# Substitutions in a nanobody directed at a malyl-CoA thioesterase protein

The surface covered by this nanobody is made up of a short loop, the strands beside it and one side of a helix. It belongs to a malyl-CoA thioesterase protein from Alphaproteobacteria, and it presents a mixture of nonpolar side chains, accessible backbone and acidic groups. All structures and binding effects described here are computed, not measured.

Target sequence: MSDLVNLGAEAKVKYLDGDFIIEIPGTHVFCAVTGKPILMEMLRYWNVDLQEPYIDAAASLQAEQQRQLPDT

Starting nanobody sequence: QVQLVESGGGLVQTGGSLRLSCAASGRTSSIHSTGWFRQAPGKEREFVSSINRYGTATFYANSVKGRFTISRDNAKNTVYLQMNSLKAEDTAVYYCAAAVGPPRPLTSESEDLYWGQGTQVTVSS

Modelled complex:
Amino acid sequence: MSDLVNLGAEAKVKYLDGDFIIEIPGTHVFCAVTGKPILMEMLRYWNVDLQEPYIDAAASLQAEQQRQLPDT
Amino acid sequence: QVQLVESGGGLVQTGGSLRLSCAASGRTSSIHSTGWFRQAPGKEREFVSSINRYGTATFYANSVKGRFTISRDNAKNTVYLQMNSLKAEDTAVYYCAAAVGPPRPLTSESEDLYWGQGTQVTVSS
Repeated sequence: MSDLVNLGAEAKVKYLDGDFIIEIPGTHVFCAVTGKPILMEMLRYWNVDLQEPYIDAAASLQAEQQRQLPDT
Repeated sequence: QVQLVESGGGLVQTGGSLRLSCAASGRTSSIHSTGWFRQAPGKEREFVSSINRYGTATFYANSVKGRFTISRDNAKNTVYLQMNSLKAEDTAVYYCAAAVGPPRPLTSESEDLYWGQGTQVTVSS
């Protein structure tokens, strides 16, 4: 097991402060830092302003430390 | 609206090197990944390499691993593809592509990619 065939559909999520809303049901989202899938039941870290999930606290910290403000 | 401009293509001998650049403009804050695809004459466009906005996840097609390196300069909104040990089969038009929306890995074409106009790379003997 453990391959991409059994992940199911990617969810669409809106991230909020302290919570999130599932807009389209699915089994996982992808970590913005590592590219690894995060099962919905394991989703605990995200950035609201960027709408990005992270697989763990280390990935969340790495994104914050490497973040650049967009040149808009 | 995202605009991508490739540069750095050209004619080079087998074994040589080139560095491609992809400069992004417009709503660049929505881009989660940038990458390269290529299309050789008579062939379908294929994935070459990609990098996420943080520079922390990179992907390569098996045919280029060890020879090509993708990198980014976030201050310039530019992604680079360093191509070393070039072979005749690397001859193609190279297209920069940018993915927006949720941060899924960019390893194949999808409907939500922005594309540049392409830059020609020709590897000759």

The binder is a single antibody domain (VHH) of 125 residues, numbered sequentially and not by an antibody scheme. At the outset it meets the target through two of its complementarity-determining regions, CDR2 and CDR3. In CDR2, Asn52 and Thr56 hydrogen-bond to the backbone of the target loop that contains Ala32 and Val33, while Tyr54 lies between that loop and the helix. In CDR3, Pro103, Arg104 and Pro105 together cover target Phe30, Ala32, Gly35 and Pro53, and the arginine forms a salt bridge with target Glu10. Each round makes one substitution in the current lead, the best design so far, and is judged against it.

1. The Asn52Ile variant is evaluated, and the predicted verdict is that the change is inconsequential. The amide of binder Asn52 hydrogen-bonds to the backbone of target Ala32 and Val33. Isoleucine has no polar group with which to do this, and it only grazes the target loop from Ala32 to Gly35. A compact, branched side chain may fill the space well enough to offset the lost bonds. The starting design remains the lead.

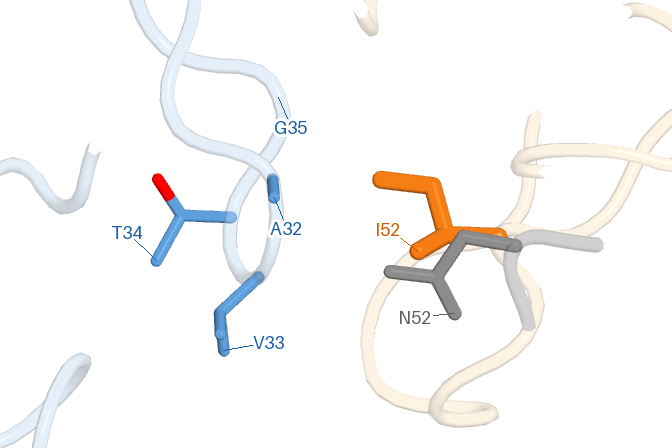
Asn52Ile, with the old side chain in gray, the new one in orange, and target Ala32, Val33, Thr34 and Gly35 in blue. Here and below, any dashes link polar atoms that lie close in one sampled model; some don't hold up in repeat predictions, and the text doesn't count them.

2. Relative to the current lead, Ser29Leu is predicted to strongly disfavor complex formation. Neither serine nor leucine at this CDR1 position keeps up a contact with the target. Elsewhere, binder Pro105 loses its packing against target Gly35, and binder Pro103 comes to rest against target Glu52. These shifts suggest an indirect effect on how the loops sit, but they do not clearly account for so large a loss. Ser29 is kept.

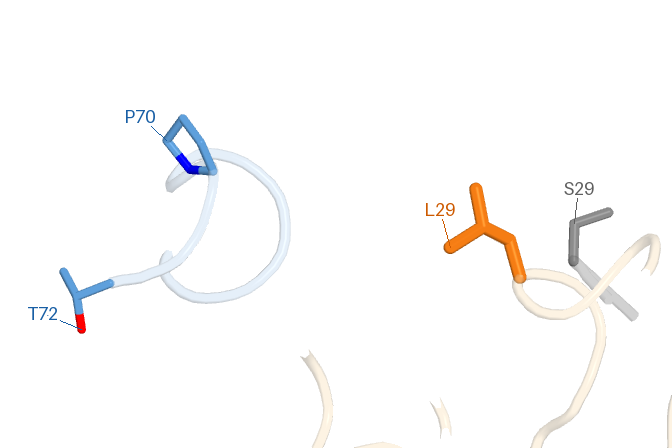
Ser29Leu, shown with target Pro70 and Thr72.

3. All told, the Ser33Tyr variant is expected to bind the target more strongly. Serine at this CDR1 position has no lasting contact with the target, whereas the longer tyrosine just reaches target Gly35. So light a touch hardly explains the gain. The ring may fill space at the edge of the interface or brace the neighboring binder loops. Ser33Tyr is carried forward as the new lead.

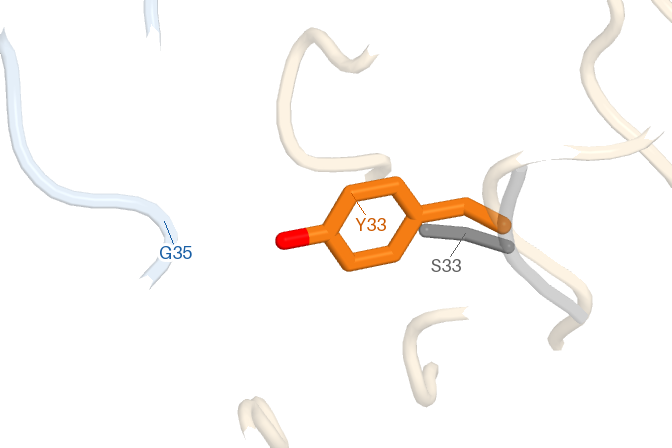
Ser33Tyr, shown with target Gly35.

4. No effect on affinity is expected from His32Tyr. In the current lead, His32 of CDR1 lies against target Glu52 and hydrogen-bonds to it. Tyrosine preserves both interactions and adds a hydrogen bond to the backbone of target Leu50, while binder Tyr54 loses its contact with target Ala63. One polar ring seems to serve about as well as the other, and the lead is unchanged.

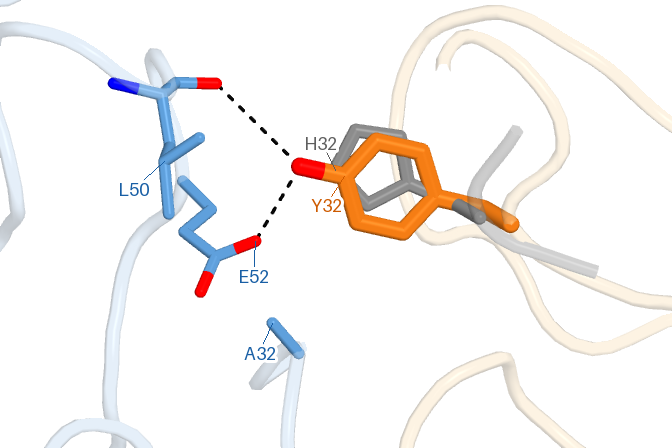
His32Tyr, shown with target Ala32, Leu50 and Glu52.

5. Swapping in His32Arg is predicted to make the nanobody a stronger binder. The histidine's hydrogen bond and packing with target Glu52 give way to a salt bridge, and the arginine also hydrogen-bonds to the backbone of target Leu50 and Gln51. A long, positively charged side chain is a natural partner for this acidic site. The gain could, however, come from removing a rigid ring as much as from adding these bonds. Arg32 joins Tyr33 in the lead.

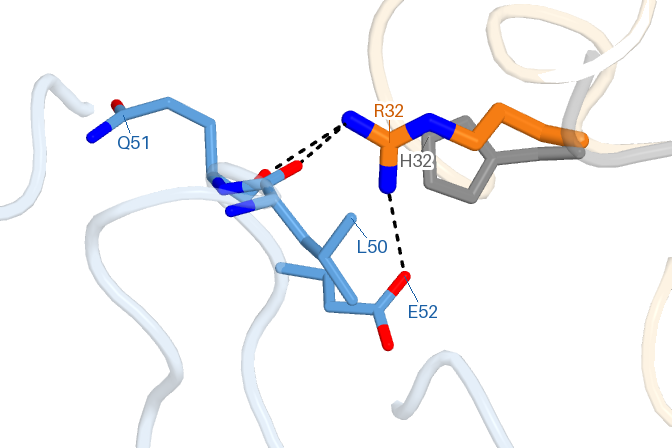
His32Arg, shown with target Leu50, Gln51 and Glu52.

6. For Asn52Met, the predicted outcome is a large loss of affinity. Methionine lies against target Ala32 and Val33 but gives up the asparagine's hydrogen bonds to their backbone. Nearby, binder Ala57 loses its contact with target Thr34. Since isoleucine forgoes the same bonds without penalty in round 1, the likelier difficulty is the length of methionine, which may push CDR2 away from the target loop. Asn52 stays.

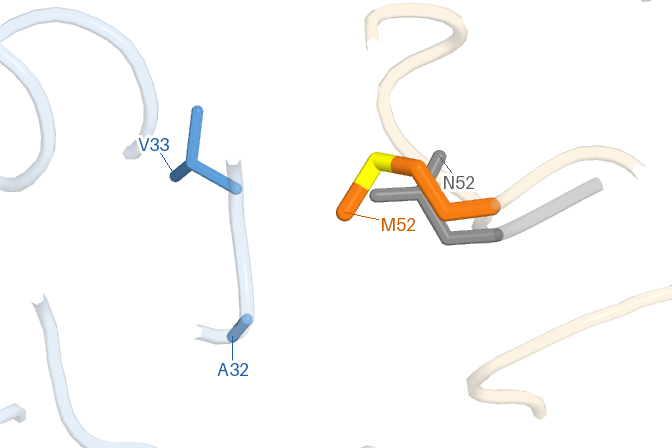
Asn52Met, shown with target Ala32 and Val33.

7. The computed verdict on the Tyr54Pro variant is that it is highly detrimental. Binder Tyr54 nestles among target Ala32, Val33, Glu52, Ala63 and Gln66 and hydrogen-bonds to Glu52, thereby spanning loop, strand and helix. The proline variant cannot be placed reliably on the target, so its contacts are unknown. Proline lacks both the reach and the hydroxyl of tyrosine, and its constrained backbone may also distort the CDR2 turn. The lead keeps Tyr54.

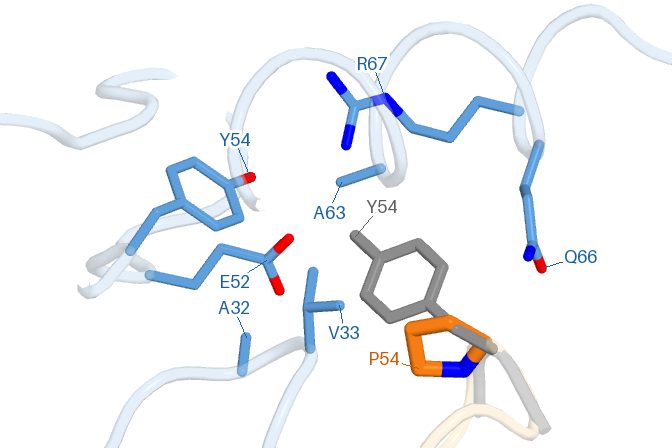
Tyr54Pro, laid onto the earlier design's pose, with target Ala32, Val33, Glu52, Ala63, Gln66 and Arg67.

8. Compared with the current lead, Pro103Tyr seems in the model to weigh heavily against complex formation. Pro103 of CDR3 rests on target Ala32 and Pro53. Tyrosine keeps the Ala32 contact but leaves Pro53 for target Glu52, against which it packs and forms a hydrogen bond. Binder Arg32 meanwhile loses its salt bridge to Glu52 and its bond to the backbone of target Gln51. The large ring probably intrudes on an occupied site, and CDR3 may also miss the rigidity of proline. The substitution is set aside.

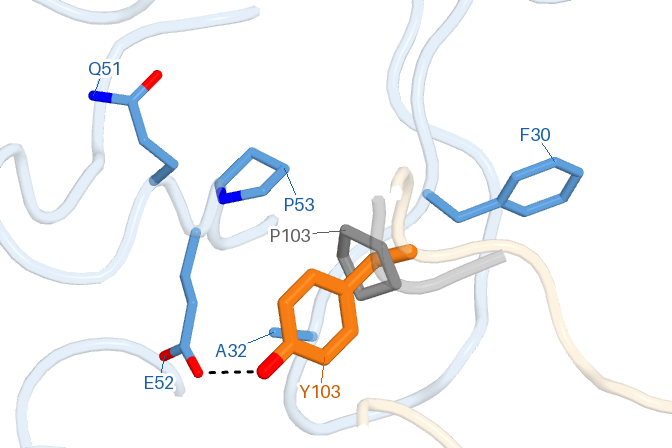
Pro103Tyr, shown with target Phe30, Ala32, Gln51, Glu52 and Pro53.

9. On balance, the Arg104Phe variant is predicted to bind far more weakly. Arg104 of CDR3 pairs its charge with target Glu10 and lies against both that residue and target Phe30. Phenylalanine still touches Glu10 and hydrogen-bonds to it through the binder backbone, but the salt bridge and the Phe30 contact disappear. Farther off, binder Arg53 takes over the salt bridge to target Glu52 from Arg32, which now packs against the glutamate. Binder Ala57 and Pro103 also lose their contacts with target Thr34 and Ala32, respectively. The charge pair at Glu10 may therefore help to position the whole interface, and Arg104 is retained.

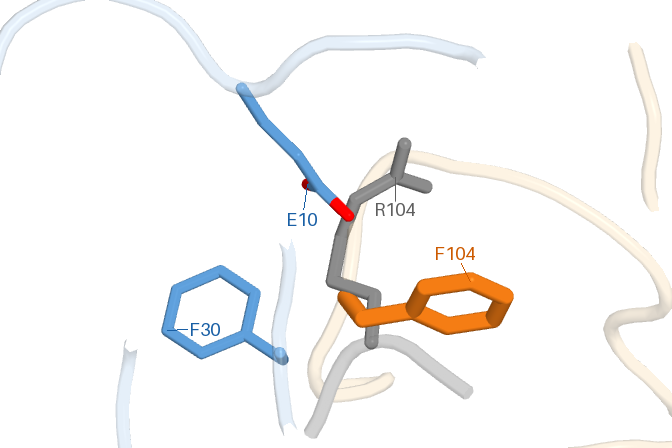
Arg104Phe, shown with target Glu10 and Phe30.

10. The expected effect of Arg32Trp on affinity is severely detrimental. Tryptophan packs against target Glu52 but reproduces neither the salt bridge nor the hydrogen bonds to the backbone of target Leu50 and Gln51. Its broad, mostly nonpolar ring system is plausibly too bulky for this polar site, where it may shield the carboxylate from water without offering it a partner. The lead is unchanged.

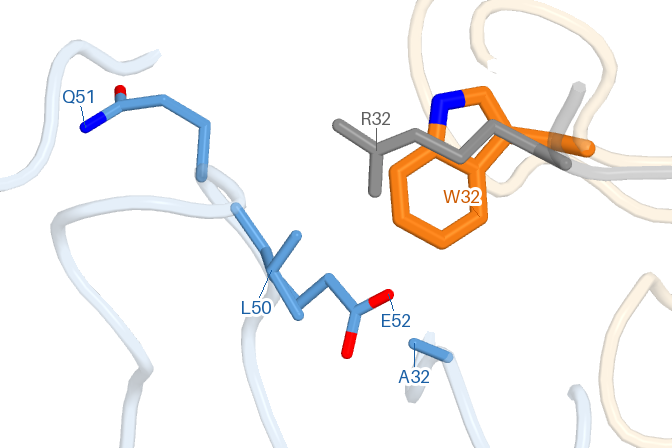
Arg32Trp, shown with target Ala32, Leu50, Gln51 and Glu52.

11. Introducing Arg32Val is predicted to leave the nanobody about as good a binder as before. Valine makes no persistent contact with the target, so the arginine's interactions with target Leu50, Gln51 and Glu52 all vanish at no evident cost. Exposed polar bonds often yield little net energy, because their partners must first shed water. The result suggests that tryptophan suffers from its bulk more than from the missing bonds. With no gain from valine, Arg32 stays.

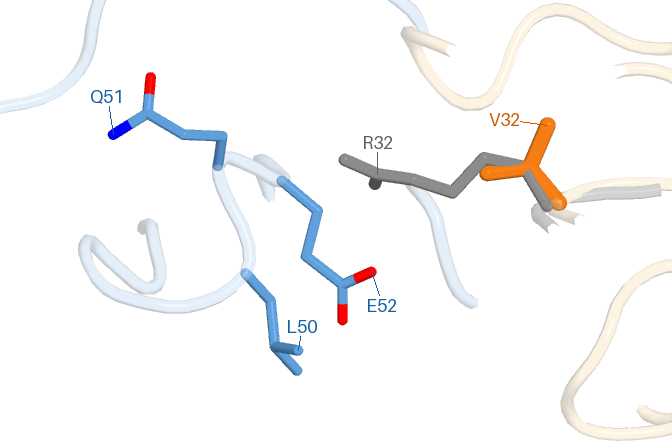
Arg32Val, shown with target Leu50, Gln51 and Glu52.

12. The prediction for Tyr33Ala is a steep loss of affinity. Cutting the side chain back to a methyl group removes its glancing contact with target Gly35, and the adjacent binder Arg32 loses its hydrogen bond to the backbone of target Gln51. These changes are small for such an outcome. Serine and alanine both fare worse than tyrosine here, which supports the inference that the ring fills space or steadies the binding loops. Tyr33 is kept.

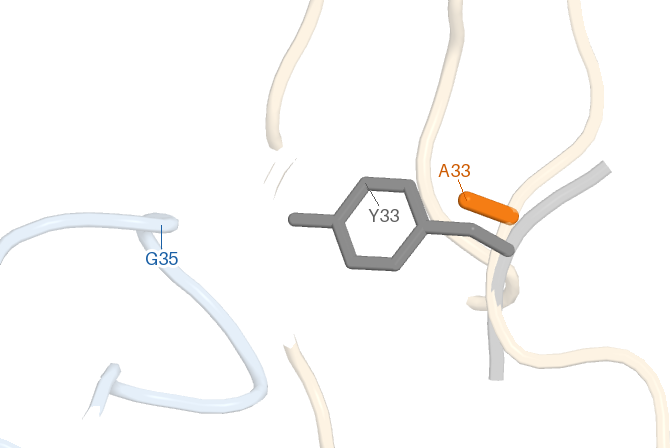
Tyr33Ala, shown with target Gly35.

13. On evaluation, the Arg32Gln substitution is judged inconsequential for predicted binding. Glutamine lies against target Glu52 and hydrogen-bonds to it, replacing the arginine's salt bridge and backbone bonds, while binder Arg53 forms its own salt bridge to that glutamate. Together with the valine result, this indicates that binder position 32 does not need a positive charge. The current lead stands.

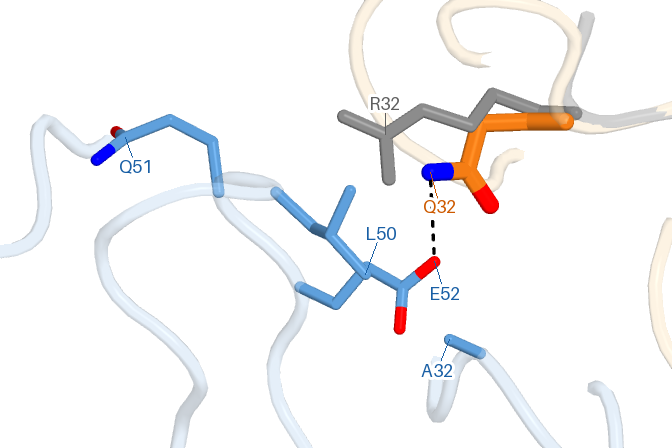
Arg32Gln, shown with target Ala32, Leu50, Gln51 and Glu52.

14. Relative to the current lead, Asn52Ala is computed to disfavor complex formation. Alanine only brushes target Ala32 and Val33, and its side chain cannot hydrogen-bond to their backbone. Size offers a consistent reading of this position: alanine seems too small, methionine too long, and isoleucine close enough to asparagine. The comparison is imperfect, because isoleucine is tested in an earlier lead. Asn52 is retained.

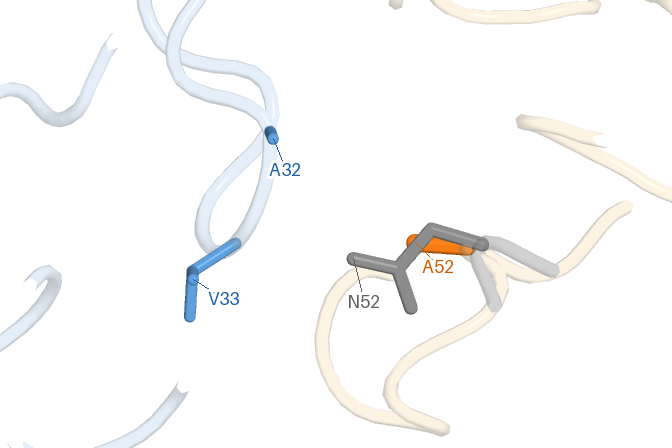
Asn52Ala, shown with target Ala32 and Val33.

15. Overall, the Ala57His variant is expected to bind the target much more weakly. Ala57 of CDR2 sits against target Thr34. Histidine keeps that contact, adds a hydrogen bond to the Thr34 backbone and extends to target Gly35, so the contacts alone do not explain the loss. Fitting a ring where a methyl group suffices may carry a cost in strain or in burial of polar atoms. The lead keeps Ala57.

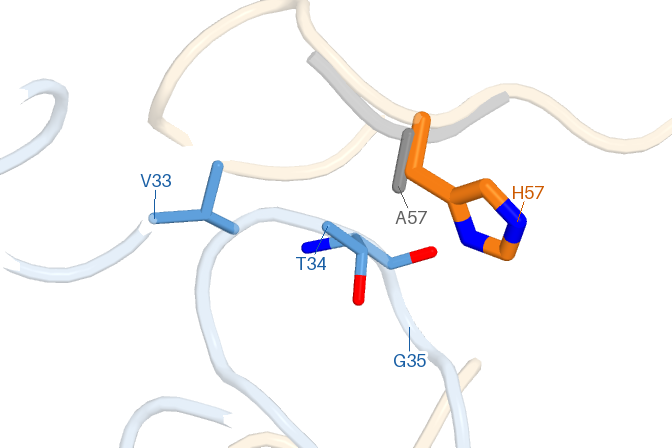
Ala57His, shown with target Val33, Thr34 and Gly35.

16. Swapping in Pro105Gln is predicted to leave a far weaker binder. Pro105 of CDR3 lies against target Phe30 and Gly35, where an aromatic ring and a residue without a side chain offer a good seat for its compact ring. The model finds no dependable binding arrangement for the glutamine variant. A flexible, polar side chain presumably matches this patch poorly and releases a constraint on the shape of CDR3. Pro105 stays.

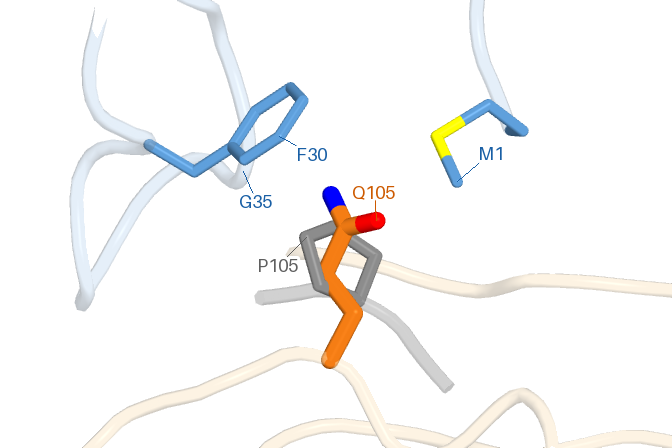
Pro105Gln, laid onto the earlier design's pose, with target Met1, Phe30 and Gly35.

17. The modelled effect of Ala57Ile on affinity is strongly detrimental. Alanine fits against target Thr34, but the position of the isoleucine variant on the target is too uncertain for its contacts to be described. Polar histidine and nonpolar isoleucine both fare badly here, which points to a shortage of room more than to a preference in chemistry. The substitution is not carried forward.

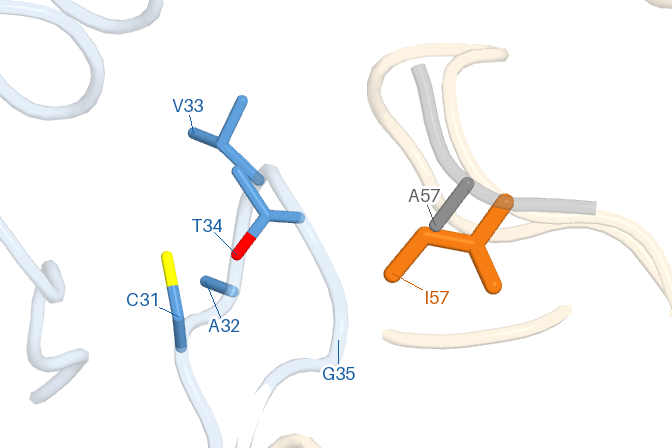
Ala57Ile, laid onto the earlier design's pose, with target Cys31, Ala32, Val33, Thr34 and Gly35.

18. For Pro105Tyr, the predicted outcome is a major loss of affinity. In principle an aromatic side chain could stack on target Phe30, yet the variant yields no trustworthy model of the complex, and nothing can be seen to replace the proline's packing on target Phe30 and Gly35. As with glutamine, the likely cause is the loss of proline's compact shape and restricted backbone. The lead is unchanged.

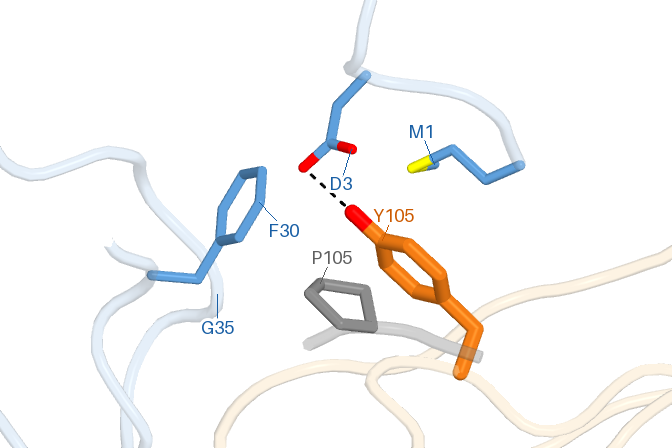
Pro105Tyr, laid onto the earlier design's pose, with target Met1, Asp3, Phe30 and Gly35.

The best design overall is His32Arg/Ser33Tyr, which combines the CDR1 substitutions of rounds 3 and 5. It is predicted to bind far better than the starting nanobody, and its interface is modelled with confidence.

Final nanobody sequence: QVQLVESGGGLVQTGGSLRLSCAASGRTSSIRYTGWFRQAPGKEREFVSSINRYGTATFYANSVKGRFTISRDNAKNTVYLQMNSLKAEDTAVYYCAAAVGPPRPLTSESEDLYWGQGTQVTVSS

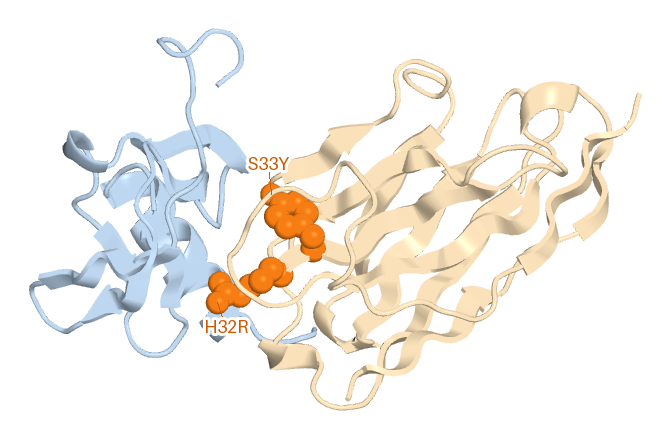
The final complex, with the target in pale blue, the binder in pale orange and the His32Arg/Ser33Tyr side chains as orange spheres.

Against this target, the predictions favor a binder that fits closely around the loop from Ala32 to Gly35, with CDR2 and CDR3 carrying most of the interface. In CDR2 they favor a medium-sized residue such as asparagine at position 52 beside the loop backbone, tyrosine at 54 reaching from the loop to target Glu52 and the helix, and a small alanine at 57 against target Thr34. In CDR3 they favor prolines at 103 and 105 on the target's nonpolar patches, with an arginine between them to pair with target Glu10. Binder Thr56 and framework Ala75 also touch the target, at Val33 and Asp71 respectively, but their preferences are untested.

In CDR1, the predictions favor tyrosine over a small residue at position 33, despite its slight direct contact. Position 32 is more permissive, with glutamine or valine doing about as well as arginine. The changes they argue against are tryptophan at 32, leucine at 29, a long or very small side chain at 52, proline at 54, added bulk at 57, and the replacements tried for the CDR3 prolines and arginine. Across this surface, appropriate size and shape appear to be a better guide to predicted affinity than added contacts.